Scientist: The target is a DUF86 domain-containing protein from Planctomycetota, and the binder is a 64-residue minibinder.

Target sequence: MPINGVVESKLRFLEQTLADLESWPLGDLAQFAHNSMLRRAVERALQLGIESMIDVAERILAAKRLAPADTAAQNLKKLQEIGILKDADRYAEMVRFRNFIVHRYEHIEPDIVYGLARHKLGCLRDFIDEIRKACAGA

Starting binder: MTEPARELEALYERLKAEGIPIDEAGERLMDAAFAKINALHEEGMPDEDLKRLFREVLAIVEAD

Predicted structure:
Amino acid sequence: MPINGVVESKLRFLEQTLADLESWPLGDLAQFAHNSMLRRAVERALQLGIESMIDVAERILAAKRLAPADTAAQNLKKLQEIGILKDADRYAEMVRFRNFIVHRYEHIEPDIVYGLARHKLGCLRDFIDEIRKACAGA
Amino acid sequence: MTEPARELEALYERLKAEGIPIDEAGERLMDAAFAKINALHEEGMPDEDLKRLFREVLAIVEAD
Repeated sequence: MPINGVVESKLRFLEQTLADLESWPLGDLAQFAHNSMLRRAVERALQLGIESMIDVAERILAAKRLAPADTAAQNLKKLQEIGILKDADRYAEMVRFRNFIVHRYEHIEPDIVYGLARHKLGCLRDFIDEIRKACAGA
Repeated sequence: MTEPARELEALYERLKAEGIPIDEAGERLMDAAFAKINALHEEGMPDEDLKRLFREVLAIVEAD
């Protein structure tokens, strides 16, 4: 499947965001909670990473001239239906979890940010890898 | 510990007993936790209770 310049640009941004997250030394939870600059950087990068995943899915559907679904999670499921993703459930659940943690006027609790950064970056990595493979093998 | 957290801990311990590497078992535990939290959120569980559940799961995986 050919990848257009907009999708490629969004995917490169997601790759860089993930690389940044992987490079930052978190320490233990107590150290992380006391480092407000790192905590805010990690929180923002996580939000940007998840939003980039959402945007990539929407842009791929648009490139294939397919109508978007009502929700970001459903758009990820549509990528599975058309053969781009093998198992979208993991990504859809991360997107649904983002809705739980994103508040217009509140920051995410430090321990939640820490848990995401320690244990869920693989979700973003696997998404990138699946998209890259689908594009390469098209 | 809440009942959803006990179920998630049981999954984690089963994965480890099956020989799943710790890092992979932790990732699968967190995937299951996300699915459970999202389901409970849709059922109307208050945000404070969902955050508590996440913290319980985090404590389980960080103990290793």

Every structure here, and every gain, loss or tie in binding, is a computed estimate, not a measurement.

Scientist: The first candidate carries two mutations in the binder's helix 3, D47E and V61L. How does it do?

Colleague: It outperforms the starting design in silico, so both mutations carry forward and this becomes the baseline. D47 packs on the target's F100. E47 keeps that contact and adds a hydrogen bond to the target's H103, perhaps because glutamate is longer. L61 stays packed on the target's H119, as V61 was, with a larger greasy side chain. The two arrive together, so neither can claim the gain.

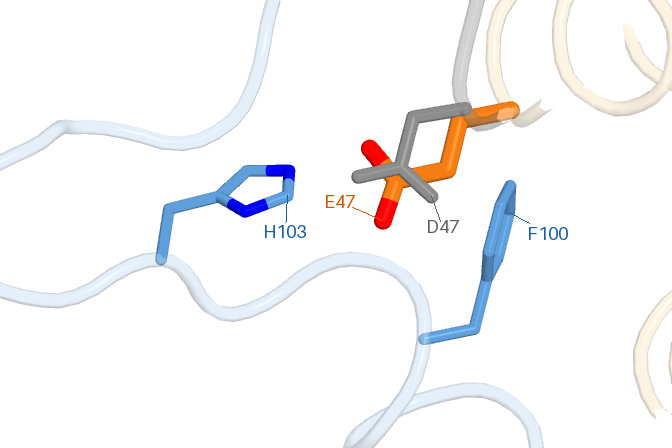
Close-up of D47E with the target's F100 and H103; the old side chain is gray, the new one orange and the target's residues blue. Dashes in these pictures mark polar contacts in a single prediction; the discussion ignores those that don't recur across predictions.

Scientist: Next is a single mutation further along helix 3, L58D. What happens?

Colleague: Computed binding goes down sharply, and the baseline stays. L58 packs on the target's Y114 and G115. With D58 the model no longer settles on a placement it can trust, so there are no new contacts to read. The likely reason is polarity: a charged side chain is a poor substitute for a greasy one against that surface.

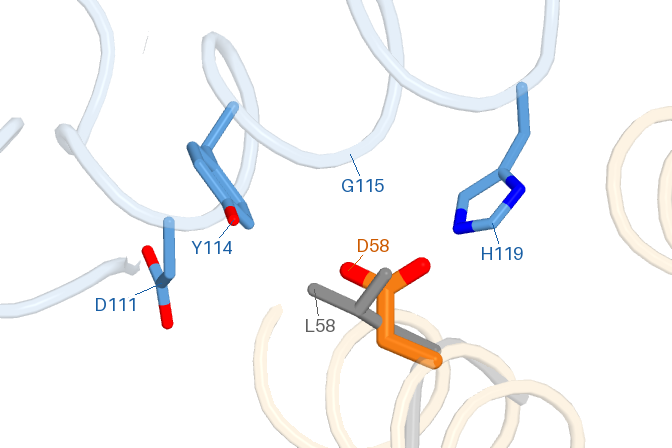
Close-up of L58D with the target's D111, Y114, G115 and H119.

Scientist: Another candidate combines D31E and N38V in helix 2 with L58R in helix 3. Does it help?

Colleague: The predicted effect is strongly negative, so none of the three is kept. In the baseline, D31 forms salt bridges with the target's R90 and K120. N38 hydrogen-bonds to E93 and to the backbone of E93 and F97, and packs on R96. L58 covers Y114 and G115. Again the model offers no reliable placement. Valine can't replace asparagine's side-chain hydrogen bonds, and R58 puts a charge where leucine was, so either could plausibly hurt, but the mutations aren't separated.

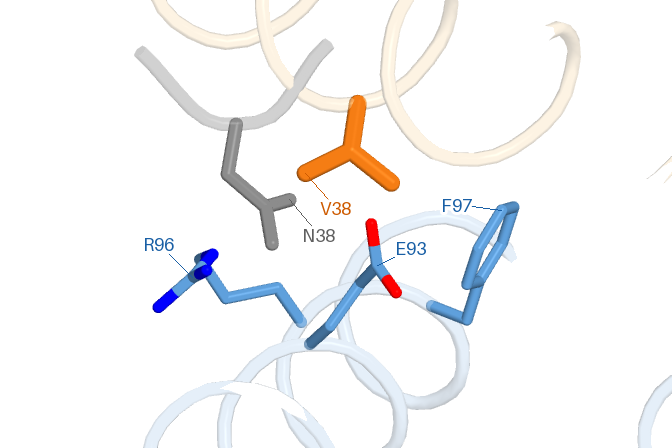
Close-up of N38V with the target's E93, R96 and F97.

Scientist: What about E42Y, near the end of helix 2, together with E62S in helix 3?

Colleague: This candidate underperforms by a wide margin in silico, and the baseline is unchanged. E42 only grazes the target's R96, while E62 has a salt bridge with R118 and a hydrogen bond to H119. Neither Y42 nor S62 holds a steady contact, and the binder's F54 also loses its packing on G115. Serine has no charge to offer R118, which probably contributes, though E42Y can't be ruled out.

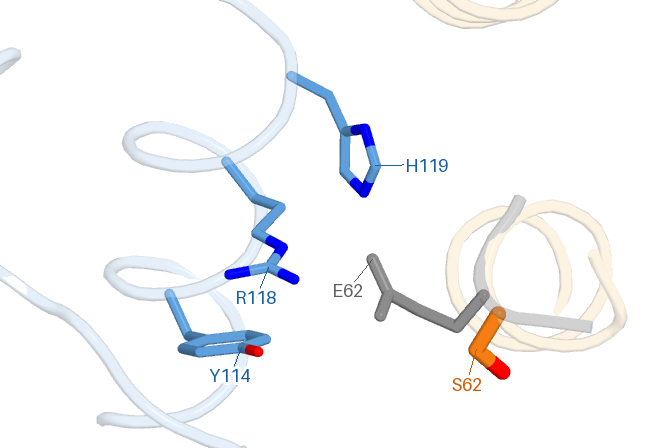
Close-up of E62S with the target's Y114, R118 and H119.

Scientist: Now three helix 2 mutations at once: D23K, A33L and E42D. Which way does it go?

Colleague: Computed binding goes up, and all three join the baseline. Positions 23 and 33 have no steady contact with the target before or after. The visible change is at 42, where D42 forms a salt bridge with the target's R96 that E42 barely reached for. Opposite charges make that a reasonable contributor, but the contacts can't show what the other two add.

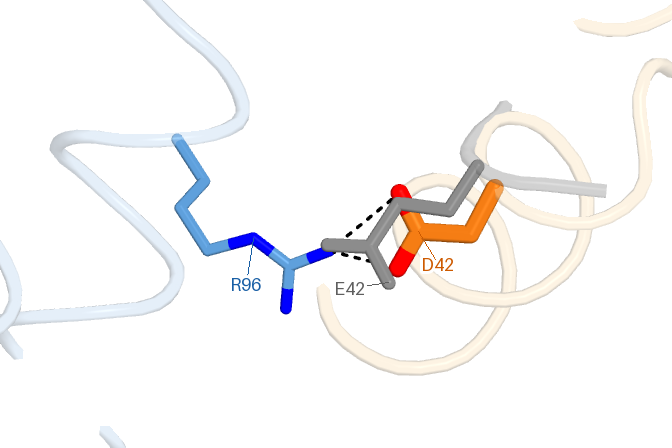
Close-up of E42D with the target's R96.

Scientist: F34I swaps an aromatic side chain for a smaller, branched one in helix 2. How does that turn out?

Colleague: It outperforms the baseline in silico, and I34 carries forward. This is a single mutation, so the gain belongs to it. F34 packs on the target's E93, M94, F97, L116 and K120; I34 keeps only E93, F97 and K120. Nearby, M30 gains G115 and F54 gains D111. Against that, E27 loses its salt bridge with R90, N38 its hydrogen bond to the backbone of F97, and E47 its hydrogen bond to H103. The contacts don't explain the improvement; perhaps the smaller side chain simply fits better.

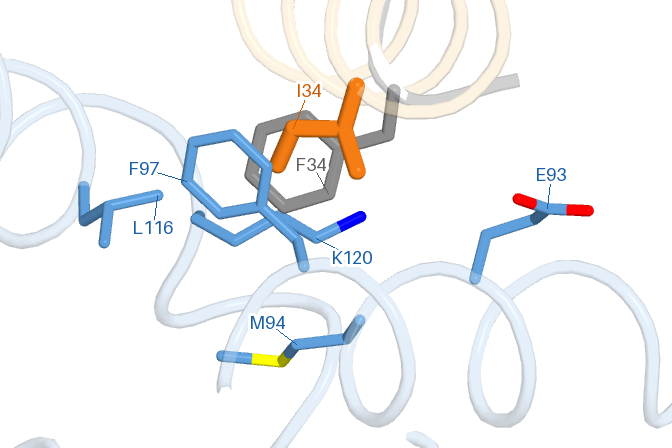
Close-up of F34I with the target's E93, M94, F97, L116 and K120.

Scientist: Consider M30H in helix 2 with R55N in helix 3.

Colleague: The predicted effect is negative, and heavily so; the baseline stands. M30 packs on the target's G115, H119 and K120, and R55 packs on D111. The model finds no dependable placement for the variant, so the new side chains can't be judged by their contacts. Histidine is more polar than methionine and asparagine lacks arginine's charge, so either change might hurt.

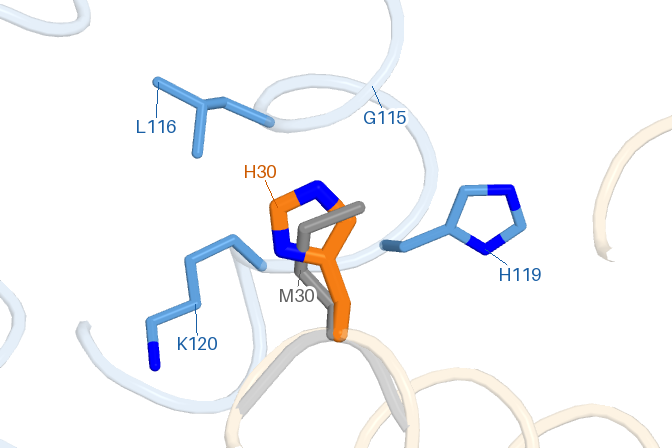
Close-up of M30H, laid onto the earlier design's pose, with the target's G115, L116, H119 and K120.

Scientist: I34L, D42E and E47D come as a set. Two of them restore the starting residues at 42 and 47. Any effect?

Colleague: Computed binding stays level, so the baseline is kept as it is. L34 packs on the target's F97, L116 and K120, giving up E93. E42 loses the salt bridge with R96, D47 still packs on F100, and N38 regains its hydrogen bond to the backbone of F97 and packs on that residue. Leucine and isoleucine are both greasy and similar in size, which may be why position 34 accepts the swap. Small effects could also be cancelling out.

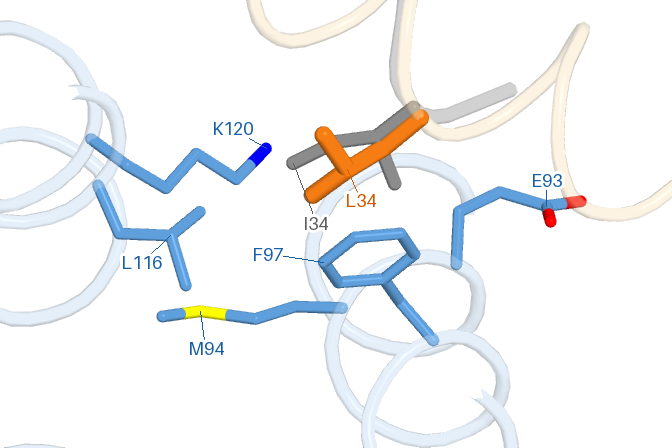
Close-up of I34L with the target's E93, M94, F97, L116 and K120.

Scientist: Two neighbours in helix 3 change next: F54D and R55K.

Colleague: The candidate falls far below the baseline in silico, and neither mutation is kept. F54 packs on the target's F97, D111, I112 and G115; D54 retains only D111 and I112. K55 does gain a salt bridge with D111. The whole pose shifts: E27 recovers its salt bridge with R90, but D31 loses its own and ends up near E93, which has the same charge. Placing an acid at 54, beside the acidic D111, is probably unfavorable, though this pair alone can't prove it.

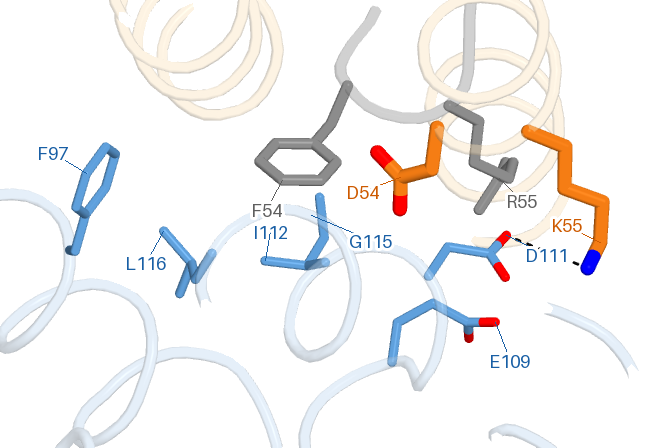
Close-up of F54D and R55K with the target's F97, E109, D111, I112, G115 and L116.

Scientist: How about E27N and D31Y in helix 2, plus E47R in helix 3?

Colleague: Computed binding drops a long way, and the baseline remains. N27 grazes only the target's H119, where E27 also brushed R90, G122 and R125. Y31 packs on R90 and E93 but has lost D31's salt bridges with R90 and K120. R47 actually gains contacts, with hydrogen bonds to H103 and to the backbone of F100. More contacts at 47 don't rescue the candidate; the missing negative charge at 31 is one plausible cause.

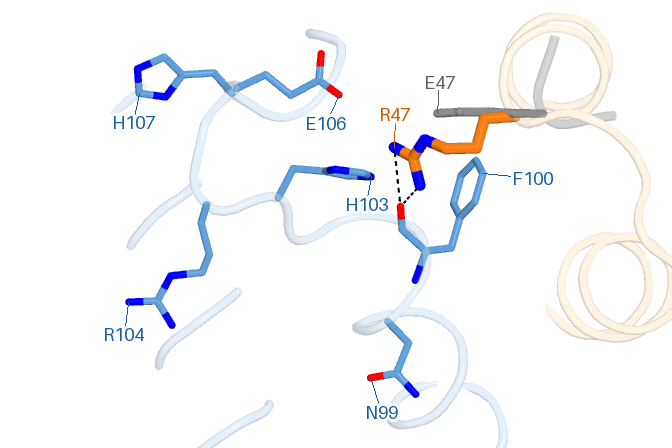
Close-up of E47R with the target's N99, F100, H103, R104, E106 and H107.

Scientist: And E27N by itself?

Colleague: It makes no real difference to predicted binding, and the baseline keeps E27. Glutamate only skims the target's R90, H119, G122 and R125, and asparagine only skims H119 and K120, so there is probably little to lose. That shifts suspicion for the previous drop toward D31Y, E47R or the combination.

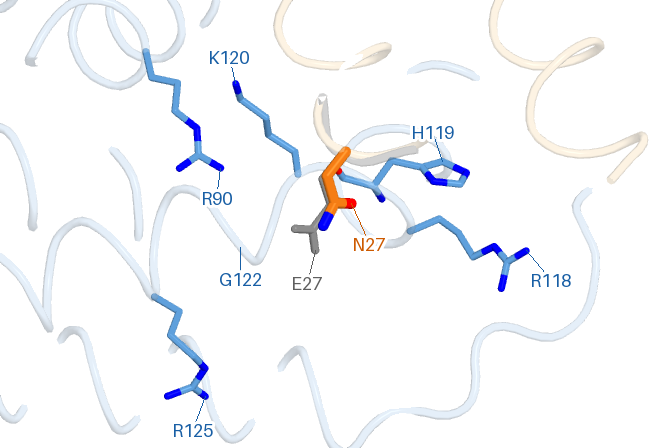
Close-up of E27N with the target's R90, R118, H119, K120, G122 and R125.

Scientist: R55K can be tested alone too. What does it do?

Colleague: It ties with the baseline in silico, so R55 stays. K55 still packs on the target's D111 and adds a salt bridge with E109. Both side chains are positive, which likely explains why either suits this acidic patch. It also suggests that F54D caused most of the damage when the two were paired.

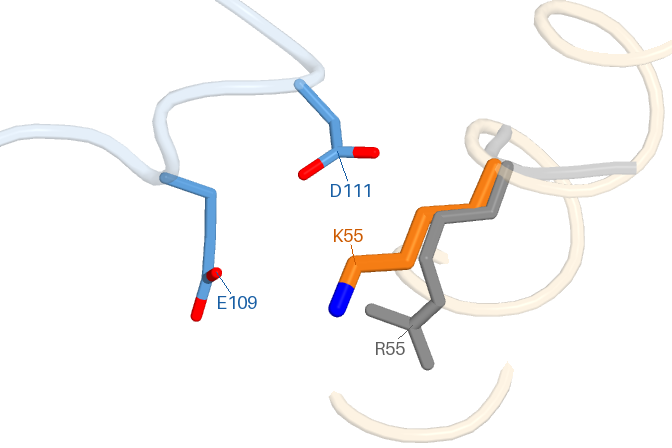
Close-up of R55K with the target's E109 and D111.

Scientist: Three helix 2 mutations now: M30Y, I34L and N38S.

Colleague: The predicted effect is strongly negative, and the baseline holds. Y30 touches the same target residues as M30: G115, H119 and K120. L34 keeps F97 and K120 but not E93. S38 hydrogen-bonds to R96, losing N38's hydrogen bonds to E93 and its backbone, while A35 loses its packing on E93. The shorter serine may be part of the problem. I34L sat in a candidate that tied, so M30Y and N38S look more suspect, but they aren't separated.

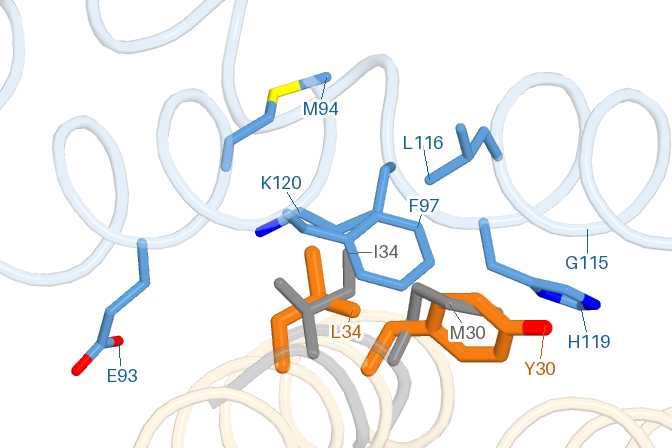
Close-up of I34L and M30Y with the target's E93, M94, F97, G115, L116, H119 and K120.

Scientist: Does E47Y, alone, change anything?

Colleague: Predicted binding is essentially unchanged, and E47 is retained. Y47 packs on the target's F100, as E47 does, and also on Y105. Elsewhere, N38 gains packing on F97 and R55 a salt bridge with D111, while F54 loses D111. An aromatic side chain can plausibly sit against those aromatic residues, but the extra contact earns no predicted advantage.

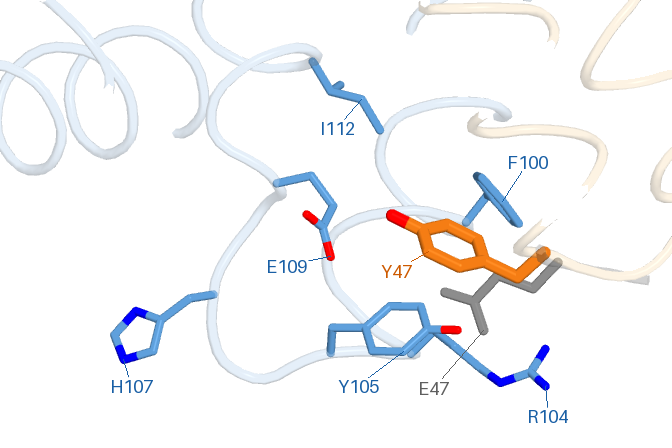
Close-up of E47Y with the target's F100, R104, Y105, H107, E109 and I112.

Scientist: E47D, L50I and L58Y all fall in helix 3. What is the verdict?

Colleague: Computed binding goes down steeply, so the baseline is untouched. D47 moves from the target's F100 to Y105, and I50 still packs on F100. Y58 keeps Y114 and G115, swaps D111 for H119, and E62 loses both its packing on Y114 and its salt bridge with R118. The bulkier tyrosine may be crowding E62. E47D was in an earlier tie, which leaves L50I and L58Y as the likelier culprits, together or singly.

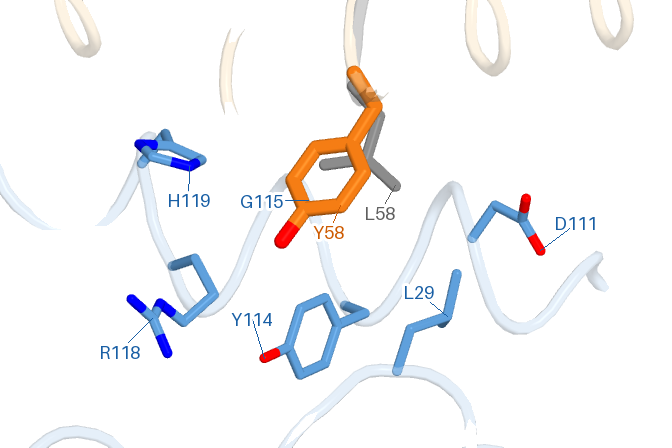
Close-up of L58Y with the target's L29, D111, Y114, G115, R118 and H119.

Scientist: Then A35S in helix 2 with F54A in helix 3?

Colleague: It underperforms badly in silico, and neither mutation is adopted. S35 merely brushes the target's E93, where A35 packs. A54 touches only I112, having lost F97, D111 and G115. D31 also loses its packing and salt bridge with R90. Alanine is much smaller than phenylalanine, so lost greasy contact is a likely cause, with A35S a possible contributor.

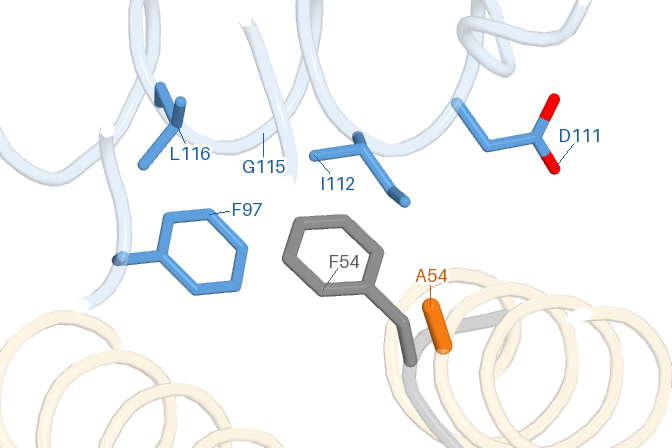
Close-up of F54A with the target's F97, D111, I112, G115 and L116.

Scientist: So which design comes out on top overall?

Colleague: The baseline that took in F34I. It carries D23K, A33L, F34I, E42D, D47E and V61L, and its predicted binding is far better than the starting design's.

Final binder: MTEPARELEALYERLKAEGIPIKEAGERLMDALIAKINALHDEGMPEEDLKRLFREVLAILEAD

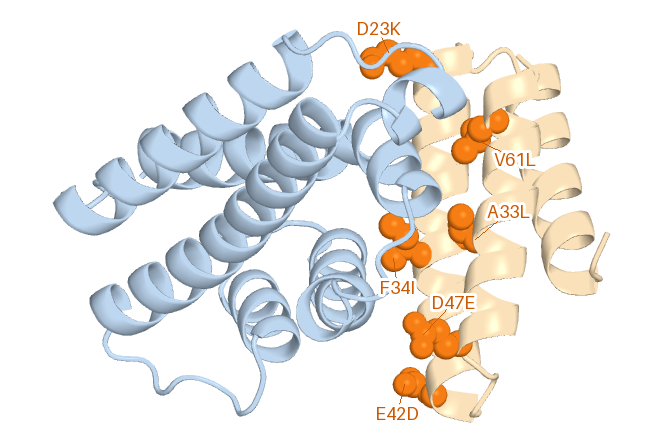
The whole final complex, with the target in pale blue, the binder in pale orange and the side chains that differ from the start as orange spheres.

Scientist: What does this target want from a binder?

Colleague: The predictions favor a greasy core ringed by matched charges. In the core, F54 covers the target's F97, D111, I112 and G115, and L58 covers D111, Y114 and G115. Keep 54 large and greasy: aspartate and alanine both appear in steep losses. Keep leucine at 58: aspartate alone is very costly, and arginine and tyrosine appear only in losing combinations. At 34, isoleucine beats phenylalanine, and leucine seems tolerated. M30 belongs to this surface too; histidine and tyrosine there both come with large losses, though never alone.

Scientist: And the polar positions?

Colleague: Keep D31 facing the target's R90 and K120, N38 on E93, and E62 on R118 and H119. Every candidate that changes one of them falls sharply, but always with other mutations, so that advice is cautious. Position 55 wants a positive charge near E109 and D111, and lysine does as well as arginine. K51 also pairs with E109, but it is never tested. An acid at 42 can reach R96, though losing that salt bridge costs nothing visible in the tied set. Positions 27 and 47 are forgiving: asparagine at 27 and tyrosine at 47 change little. Above all, avoid putting charge into the greasy core, and don't assume that more contacts mean stronger predicted binding.